# Side-chain replacements in a minibinder against ribonuclease VapC

A tryptophan on a helix marks this site on the bacterial ribonuclease VapC, amid hydrophobic patches and acidic side chains. The starting binder had 64 residues. Nothing was measured at the bench: every structure was predicted, and every outcome was judged from the computed interface.

Target: MRIVVLDTSALIRLYIPDGPFPDGLEEHLAAAWRAETTLVIPELALVEIAQVLWKKEKAGKIRPSESQEIIAAVMDLPLEVVGHRTFLMDSLTFARRHGLTVYDAVFLSLAAKRGAELVTADSRLKKAFIDSEKYI

Starting binder: MSALRLRLIEPDPDGRFWIVRDEDGRFYIYDFELGEPVSYALDTFFAARRELRELAEEAEAARQ

A model of the two together, with the target as the first chain:
């Protein structure tokens, strides 16, 4: 079974179309609903989603009812939510190597640990993922 | 131009109705029994989720 890591930007883009649909998201999400693919996120992504939604509320871009529905929808997605303990040190290593925040590198290290593809709307993180595959 | 591409987002519990999204970020409800969209364009995920629930409830009531 294929394993796919989603980052926070991809999850937000799924429900709020304020930019292009992330490459690969359509195919992997459809496969996940068919139970052919496992979607994985670190628990941190849930907190980041809430923060992004709160910022959009403060900017007047969405109403609280929209945020509530998006959070409910994320909780209904066929997601495996994982803790960070087993890849936290690797996240720091990836952050140093790629010039990323540790918060972003968590997604990269999780993808590496699970042998997973990474779906992201963030071009810097996408580039770091591609570069990290060259060292494997 | 190519035919409109609709991306599957979320099904109702029975899998008949789906929230779908076009390339422009508009949402629709697609009915897999009819094989076509059954809503006009919806501007937000919130509106789409509400419409999905309403259509699913109507279909359930019609089966009674």
């Amino acid at each position: 079974m294929r394993i796919v890591v989603l980052d926070t930007s991809a999850l937000i883009r799924l429900y709020i179309p304020d930019g292009p649909f992330p490459d690969g998201l359509e195919e992997h999400l459809a496969a996940a609903w068919r139970a052919e693919t496992t979607l994985v996120i670190p628990e941190l992504a849930l907190v980041e989603i809430a923060q992004v939604l709160w910022k959009k509320e403060k900017a007047g871009k969405i109403r609280p009812s929209e945020s509530q529905e998006i959070i409910a929808a994320v909780m209904d997605l066929p997601l495996e939510v994982v803790g960070h303990r087993t890849f936290l040190m690797d996240s720091l290593t990836f952050a140093r190597r790629h010039g990323l925040t540790v918060y972003d590198a968590v997604f990269l290290s999780l993808a590496a640990k699970r042998g997973a593809e990474l779906v992201t709307a963030d071009s810097r993180l996408k580039k770091a993922f591609i570069d990290s595959e060259k060292y494997i | 131009m190519s035919a409109l591409r609709l991306r599957l987002i979320e099904p109702d519990p029975d899998g008949r109705f789906w929230i779908v999204r076009d390339e422009d970020g508009r949402f629709y409800i697609y009915d897999f029994e009819l094989g076509e969209p059954v809503s006009y364009a919806l501007d937000t995920f919130f509106a789409a989720r509400r419409e999905l629930r309403e259509l699913a409830e109507e279909a359930e009531a019609a089966r009674q």

The binder's first strand ran past target E26, F21, L14 and W33, while its helix met target Y15 and the stretch from S65 to D76. Each step made replacements in the template, meaning the best binder up to that point.

## Step 1: L8P + F27W + F46A + R53K

Binder L8 grazed target L29, F27 rested on target P17, F46 covered target S65, E66 and E69, and R53 formed a salt bridge with that E69. The variant ranked better and became the template.

Binder W27 now met target Y15, A46 still touched both glutamates, and R49 gained target A72. Binder P8 stayed peripheral and K53 had no steady partner. Removing a bulky ring from an acidic surface may have helped, though no replacement was isolated.

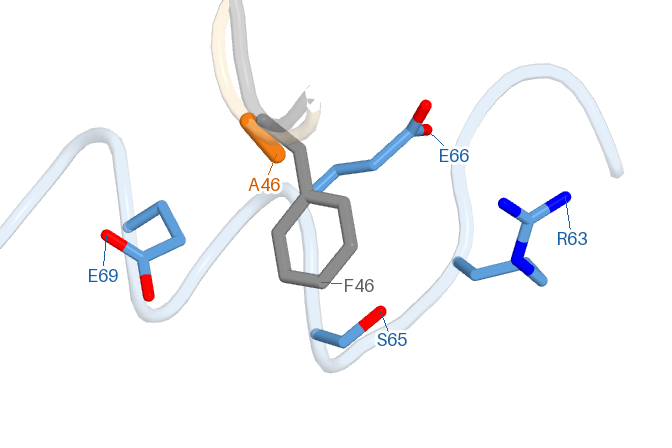
F46A beside target R63, S65, E66 and E69, with the old side chain gray, the new one orange and target residues blue. Each close-up shows one of several predicted models, with close polar atoms joined by dashes; the discussion ignores those that don't recur across predictions.

## Step 2: L6Y + R7M + E10D + P11S

Binder R7 lay on target F21 and paired with target E26, E10 and P11 leaned on target W33, and L6 had no lasting contact. Predicted affinity fell sharply, and the template stayed.

No reliable binding mode emerged. Methionine keeps much of arginine's length without its charge, so a lost salt bridge was one plausible cause.

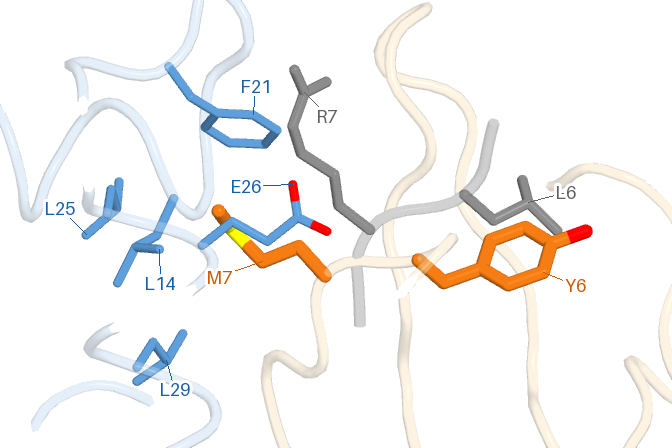
R7M and L6Y near target L14, F21, E26 and L29.

## Step 3: R21F + T44N + A46K + R49L

Binder R21 hydrogen-bonded to the target backbone at R13 and L14. Binder T44 and A46 touched target E66, while R49 bridged target E69 and D76. Predicted binding was far weaker.

The variant could not be placed with confidence. Leucine cannot pair with carboxylates, which probably cost the binder its hold on the acidic helix.

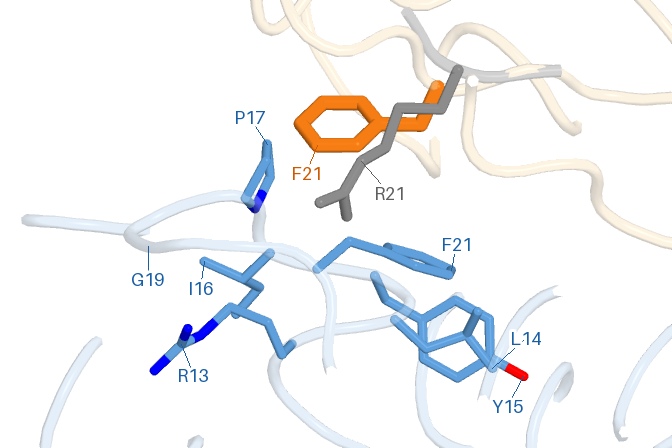
R21F, laid onto the template's pose, near target R13, L14, P17 and F21.

## Step 4: S2P + R5H + R21Q + S39T

Binder R5 formed a salt bridge with target E26, and R21 lay against target P17 and F21 besides making its backbone bonds. Binder S2 and S39 had no regular partners. Predicted affinity rose, and all four replacements were carried forward.

Binder H5 rested on target E26 and hydrogen-bonded to it, whereas Q21 only skimmed the surface. Both arginines therefore seemed dispensable, but the contacts did not clearly explain the gain.

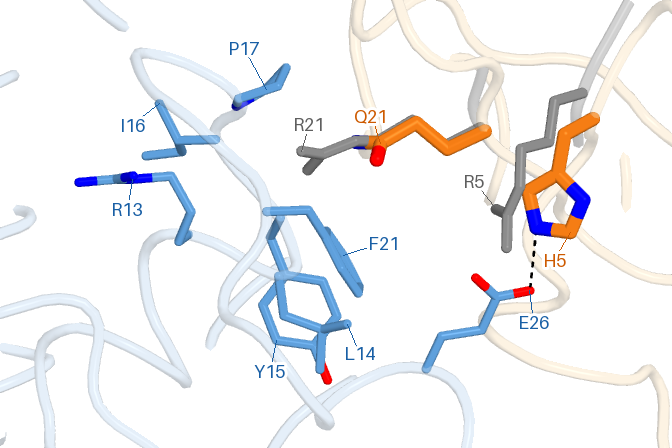
R21Q and R5H with target L14, P17, F21 and E26.

## Step 5: P8A + P11G + T44V + F45L

Binder F45 sat against target Y15, I70 and A73. Binder P11 met target W33, T44 met target E66, and P8 brushed target E26 and L29. This combination ranked far worse.

Its placement was uncertain. Losing both prolines may have loosened the strand, and leucine may have fitted the hydrophobic patch less well than a flat ring.

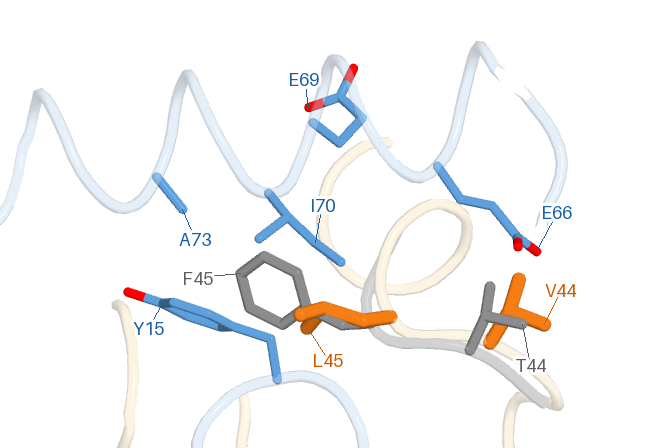
F45L and T44V on the template's pose, with target Y15, E66, I70 and A73.

## Step 6: R7I + I9T + A46L + R49Q

Binder R7 and R49 supplied salt bridges to target E26, E69 and D76. Binder I9 nestled against target L14 and F21, and A46 against target E66 and E69. A large fall in predicted affinity followed.

No dependable complex was predicted. Neutralizing both arginines while making a hydrophobic contact more polar probably undermined strand and helix together.

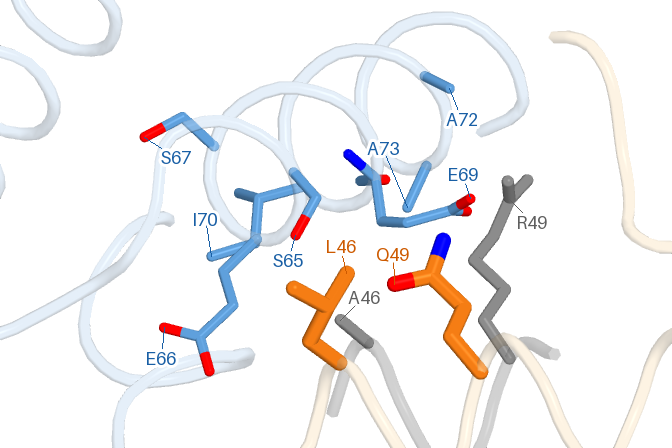
R49Q and A46L on the template's pose, facing target E66, E69, A72 and A73.

## Step 7: I9V + E10G + P11R + F45N

Binder I9 made a backbone hydrogen bond to target W33, which binder E10 and P11 also touched. Binder F45 occupied the patch around target I70. The variant ranked much worse than the template.

Its contacts could not be assigned reliably. Glycine offers the tryptophan no side chain, and asparagine was probably too small and polar to stand in for phenylalanine.

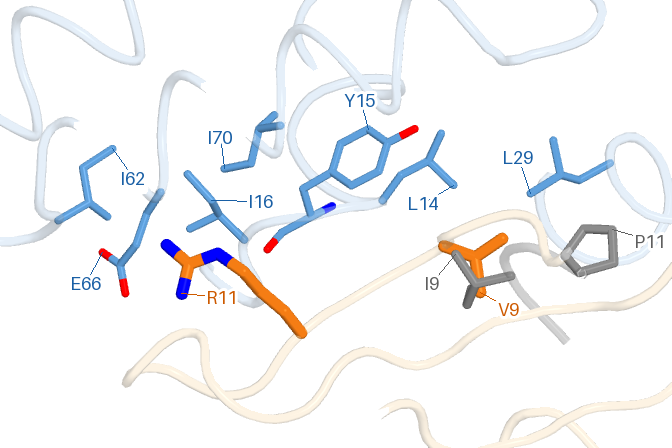
I9V and P11R with target L14, Y15, L29, E66 and I70.

## Step 8: L6E + R7L + I9V + F45L

Binder L6 grazed target E26, the salt-bridge partner of binder R7. Binder I9 and F45 covered the patches at target L14 and Y15, respectively. Predicted binding became much weaker.

The binder found no convincing position. Adding an acid while removing a base likely disfavored the approach to target E26, and smaller hydrophobic side chains may have left gaps.

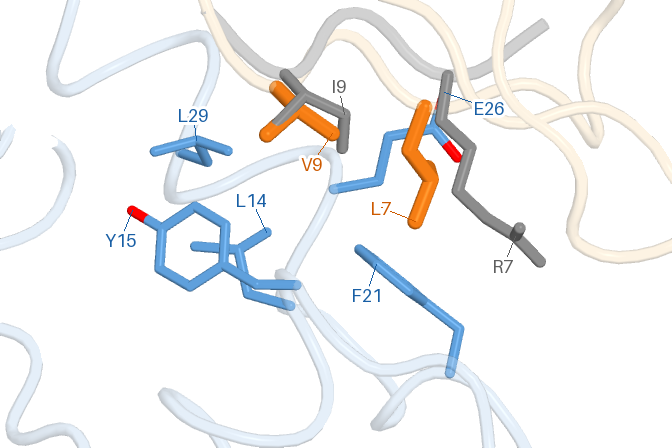
I9V and R7L on the template's pose, beside target L14, F21 and E26.

## Step 9: L6W + I9P + F45Y + R49P

Binder L6 skimmed target E26, I9 bonded through its backbone to target W33, F45 met target Y15, and R49 paired with target E69 and D76. Predicted affinity dropped steeply.

The resulting geometry was unreliable. Proline lacks a backbone amide hydrogen, so it could have disturbed both strand and helix, in addition to removing the original side chains.

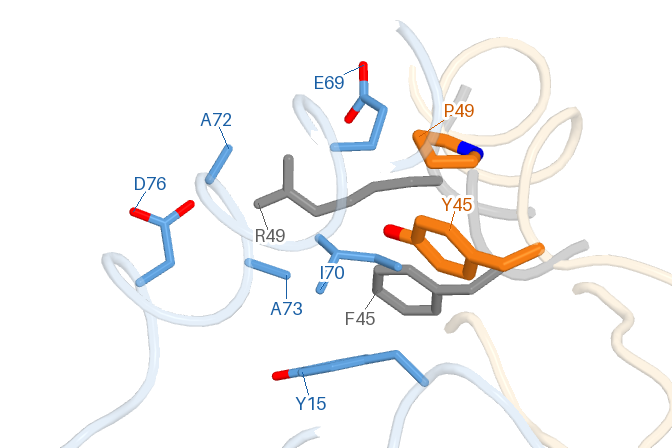
F45Y and R49P on the template's pose, with target Y15, E69, A73 and D76.

## Step 10: H5R + R7F + Q21K + P37V

Binder H5 and R7 both engaged target E26, Q21 lightly touched target L14, P17 and F21, and P37 had no steady contact. The design ranked far worse.

Binder F7 still lay on target F21 and E26, but without a salt bridge, and I9 lost target L14. Binder R5 paired with target E26, K21 bonded to the backbone of target R13, and V37 remained unengaged. The new polar contacts apparently could not offset the losses along the strand.

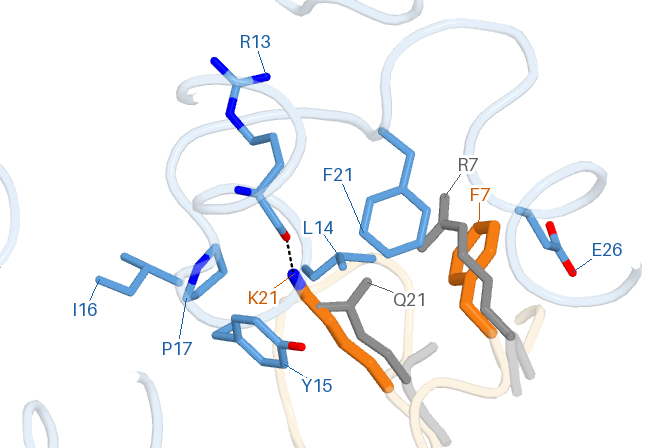
Q21K and R7F near target R13, P17, F21 and E26.

## Step 11: E10T + D12S + F32E + E58A

Binder E10 leaned on target W33, close to the like charge of target D76. The other three had no persistent contacts. Predicted affinity was essentially unchanged, so the template was kept.

Binder T10 only brushed the tryptophan, and R49 added packing against target E69. Relief of charge repulsion may have balanced the reduced tryptophan contact.

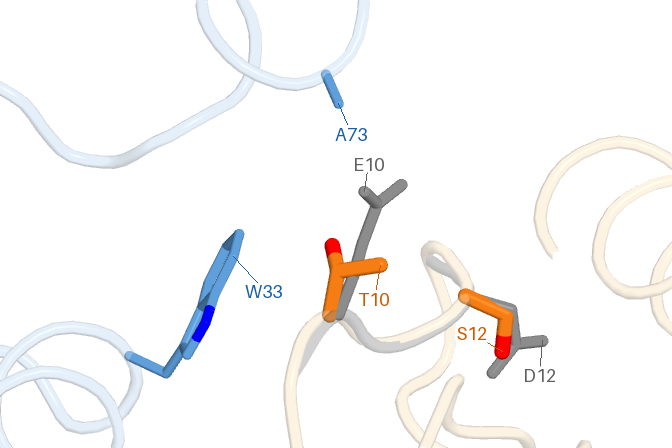
E10T and D12S with target W33 and A73.

## Step 12: H5R + F45Y + A46Y + R49I

Binder H5 hydrogen-bonded to target E26, while binder F45, A46 and R49 lined the target helix from E66 to D76. Predicted binding weakened greatly.

No trustworthy arrangement appeared. Isoleucine could not supply the salt bridges, and the tyrosines may have crowded the space between the helices.

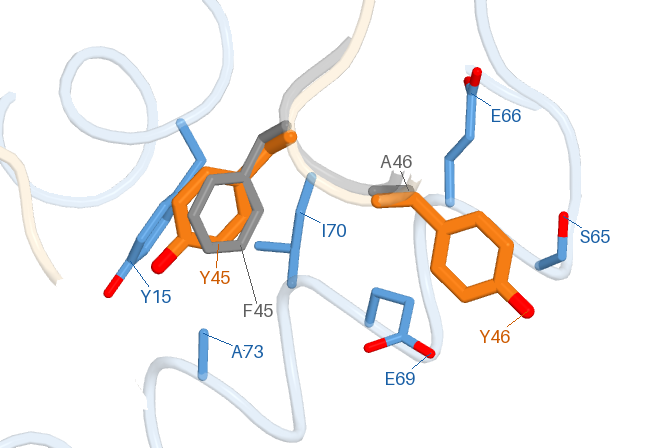
F45Y and A46Y on the template's pose, against target Y15, E66, E69 and I70.

## Step 13: E10V + A46E + R49F + R50A

Binder E10 touched target W33. Around target E69, binder A46 made close contact, R49 formed a salt bridge and R50 just reached it. The result ranked much worse.

The interface was poorly defined. Removing two positive charges and adding a negative one probably set the binder helix at odds with the acidic surface.

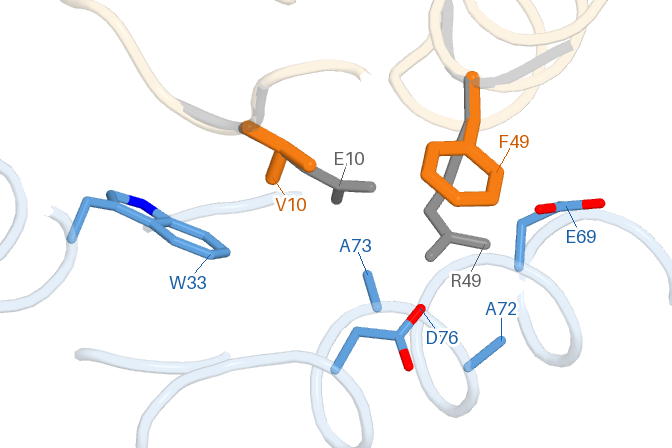
R49F and E10V on the template's pose, near target W33, E69 and D76.

## Step 14: I9F + E10L + F45A + A46F

Binder I9 contacted target L14 and F21, E10 met target W33, and binder F45 and A46 faced target I70 and E66, respectively. Predicted affinity fell a long way.

The docking was too uncertain to read. Alanine likely left the hydrophobic patch uncovered, and rings at other positions did not appear to compensate.

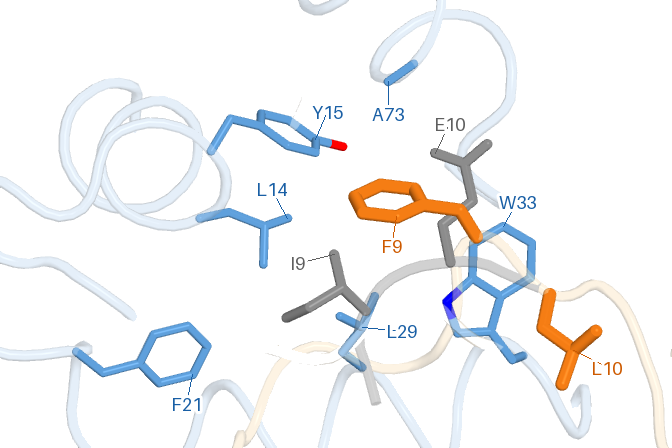
I9F and E10L on the template's pose, with target L14, F21 and W33.

## Step 15: L6V + P11N + Q21L + R49K

Binder L6 and Q21 made only glancing contacts, P11 rested on target W33, and R49 spanned target E69 and D76. Much weaker binding was predicted.

No clear orientation emerged. Lysine keeps the charge but lacks arginine's broad guanidinium group, which may be needed to reach both acids. Losing the proline could equally have been responsible.

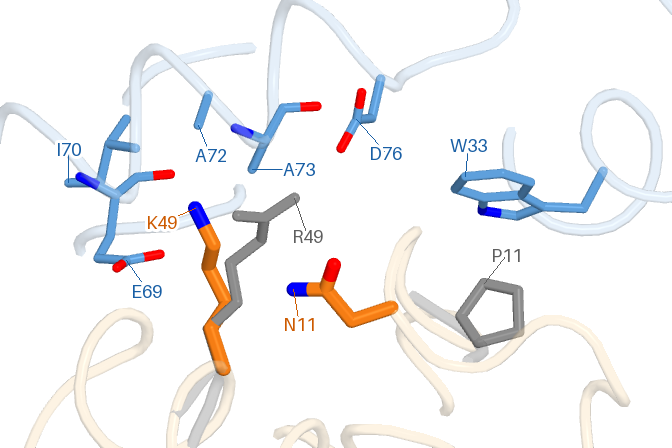
R49K and P11N on the template's pose, beside target W33, E69 and D76.

## Step 16: L6H + I9L + P11E + F45I

Binder L6 brushed target E26, while binder I9, P11 and F45 lay against the rings of target F21, W33 and Y15, respectively. The variant ranked far worse.

Its position remained unresolved. Leucine and isoleucine preserved hydrophobicity, hinting that shape mattered, although glutamate in place of proline was another possible cause.

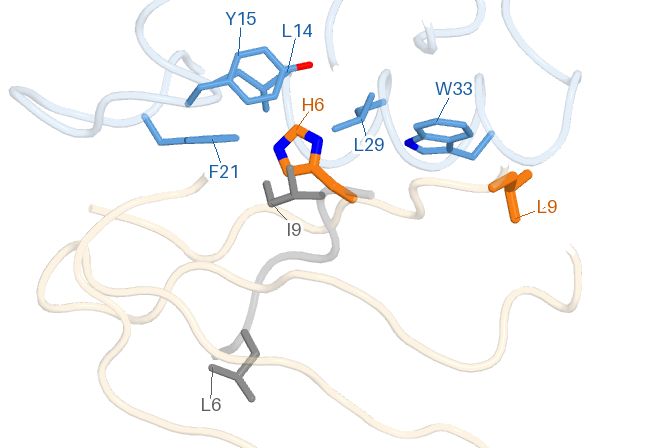
I9L and L6H on the template's pose, near target L14, F21, L29 and W33.

## Step 17: A3D + F32E + L42F + E54R

Binder A3, F32 and L42 lay in loops and E54 in the helix, none in steady contact with the target. Predicted binding was stronger, and this design became the template.

The new residues made no lasting contacts either, leaving the gain unexplained. An indirect effect on the binder's fold was possible. F32E had also appeared in step 11, without a net benefit.

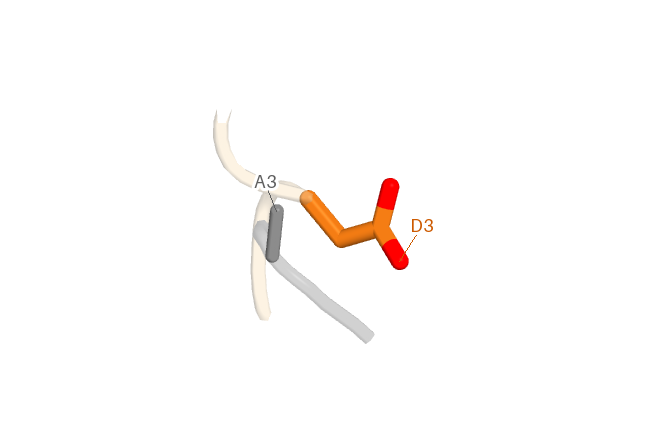
A3D, with no target residue close enough to be drawn.

## Step 18: R7L + Q21L + R50I + K53R

Binder R7 paired with target E26, and Q21 skimmed target L14, P17 and F21. Binder R50 grazed target E69, with which binder K53 by now formed a salt bridge. Predicted affinity fell heavily, and the template stood.

Binder L7 lay against target F21, E26 and L29, and L21 against target P17 and F21. Binder R53 kept the salt bridge, and I50 stayed marginal. As in step 10, packing at position 7 seemed a poor substitute for charge pairing.

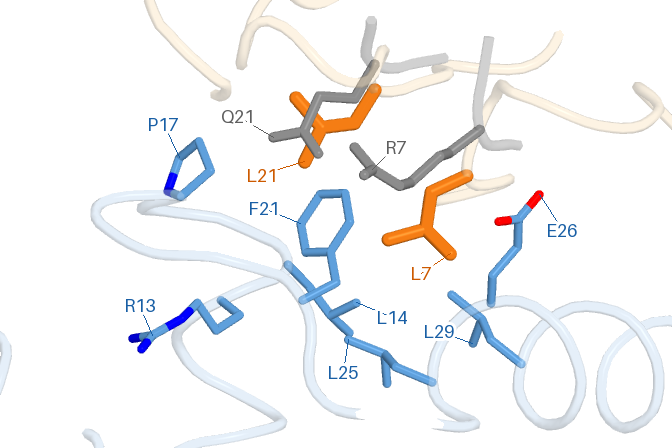
R7L and Q21L with target P17, F21, E26 and L29.

## The resulting design

The best design came from step 17 and ranked far better than the start, with a confidently predicted interface. It carried L8P + F27W + F46A + R53K, then S2P + R5H + R21Q + S39T, then A3D + F32E + L42F + E54R.

Final binder: MPDLHLRPIEPDPDGRFWIVQDEDGRWYIYDEELGEPVTYAFDTFAAARRELKRLAEEAEAARQ

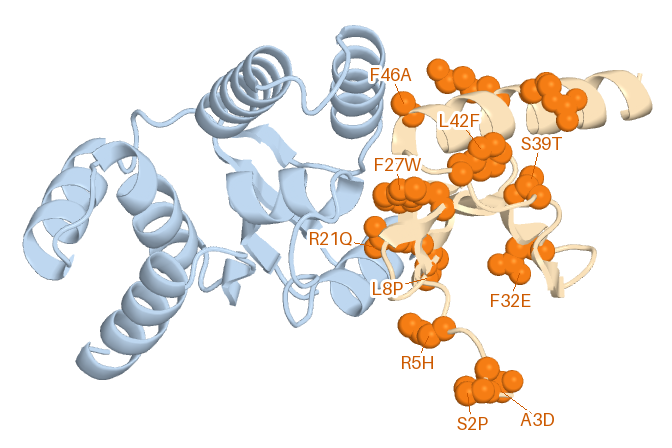
The whole final complex, with the target pale blue, the binder pale orange and side chains that differ from the start as orange spheres.

## What VapC wants from a binder

The predictions favored fitted hydrophobic contacts flanked by positive charges. Replacements always came in groups, so each positional preference is an inference.

Along the binder's first strand, they favored arginine at 7 for target E26 and F21, isoleucine at 9 for target L14 and F21, and proline at 11 for target W33. That tryptophan also engaged binder E10, W18 and the backbone of I9, with threonine tolerated at 10 in one combination. Binder H5 added a hydrogen bond to target E26, and W27 covered target Y15 and P17.

On the binder's helix, they favored phenylalanine at 45 for target Y15, I70 and A73, a small alanine at 46 against target E66 and E69, and arginine at 49 between target E69 and D76. Binder T44 and K53 bordered this patch, meeting target E66 and E69, respectively.

The predictions argued against neutralizing binder R7 or R49, adding bulk or charge at 46, and reshaping I9, P11 or F45. Every variant that altered one of these favored residues ranked far worse, even when that replacement was conservative.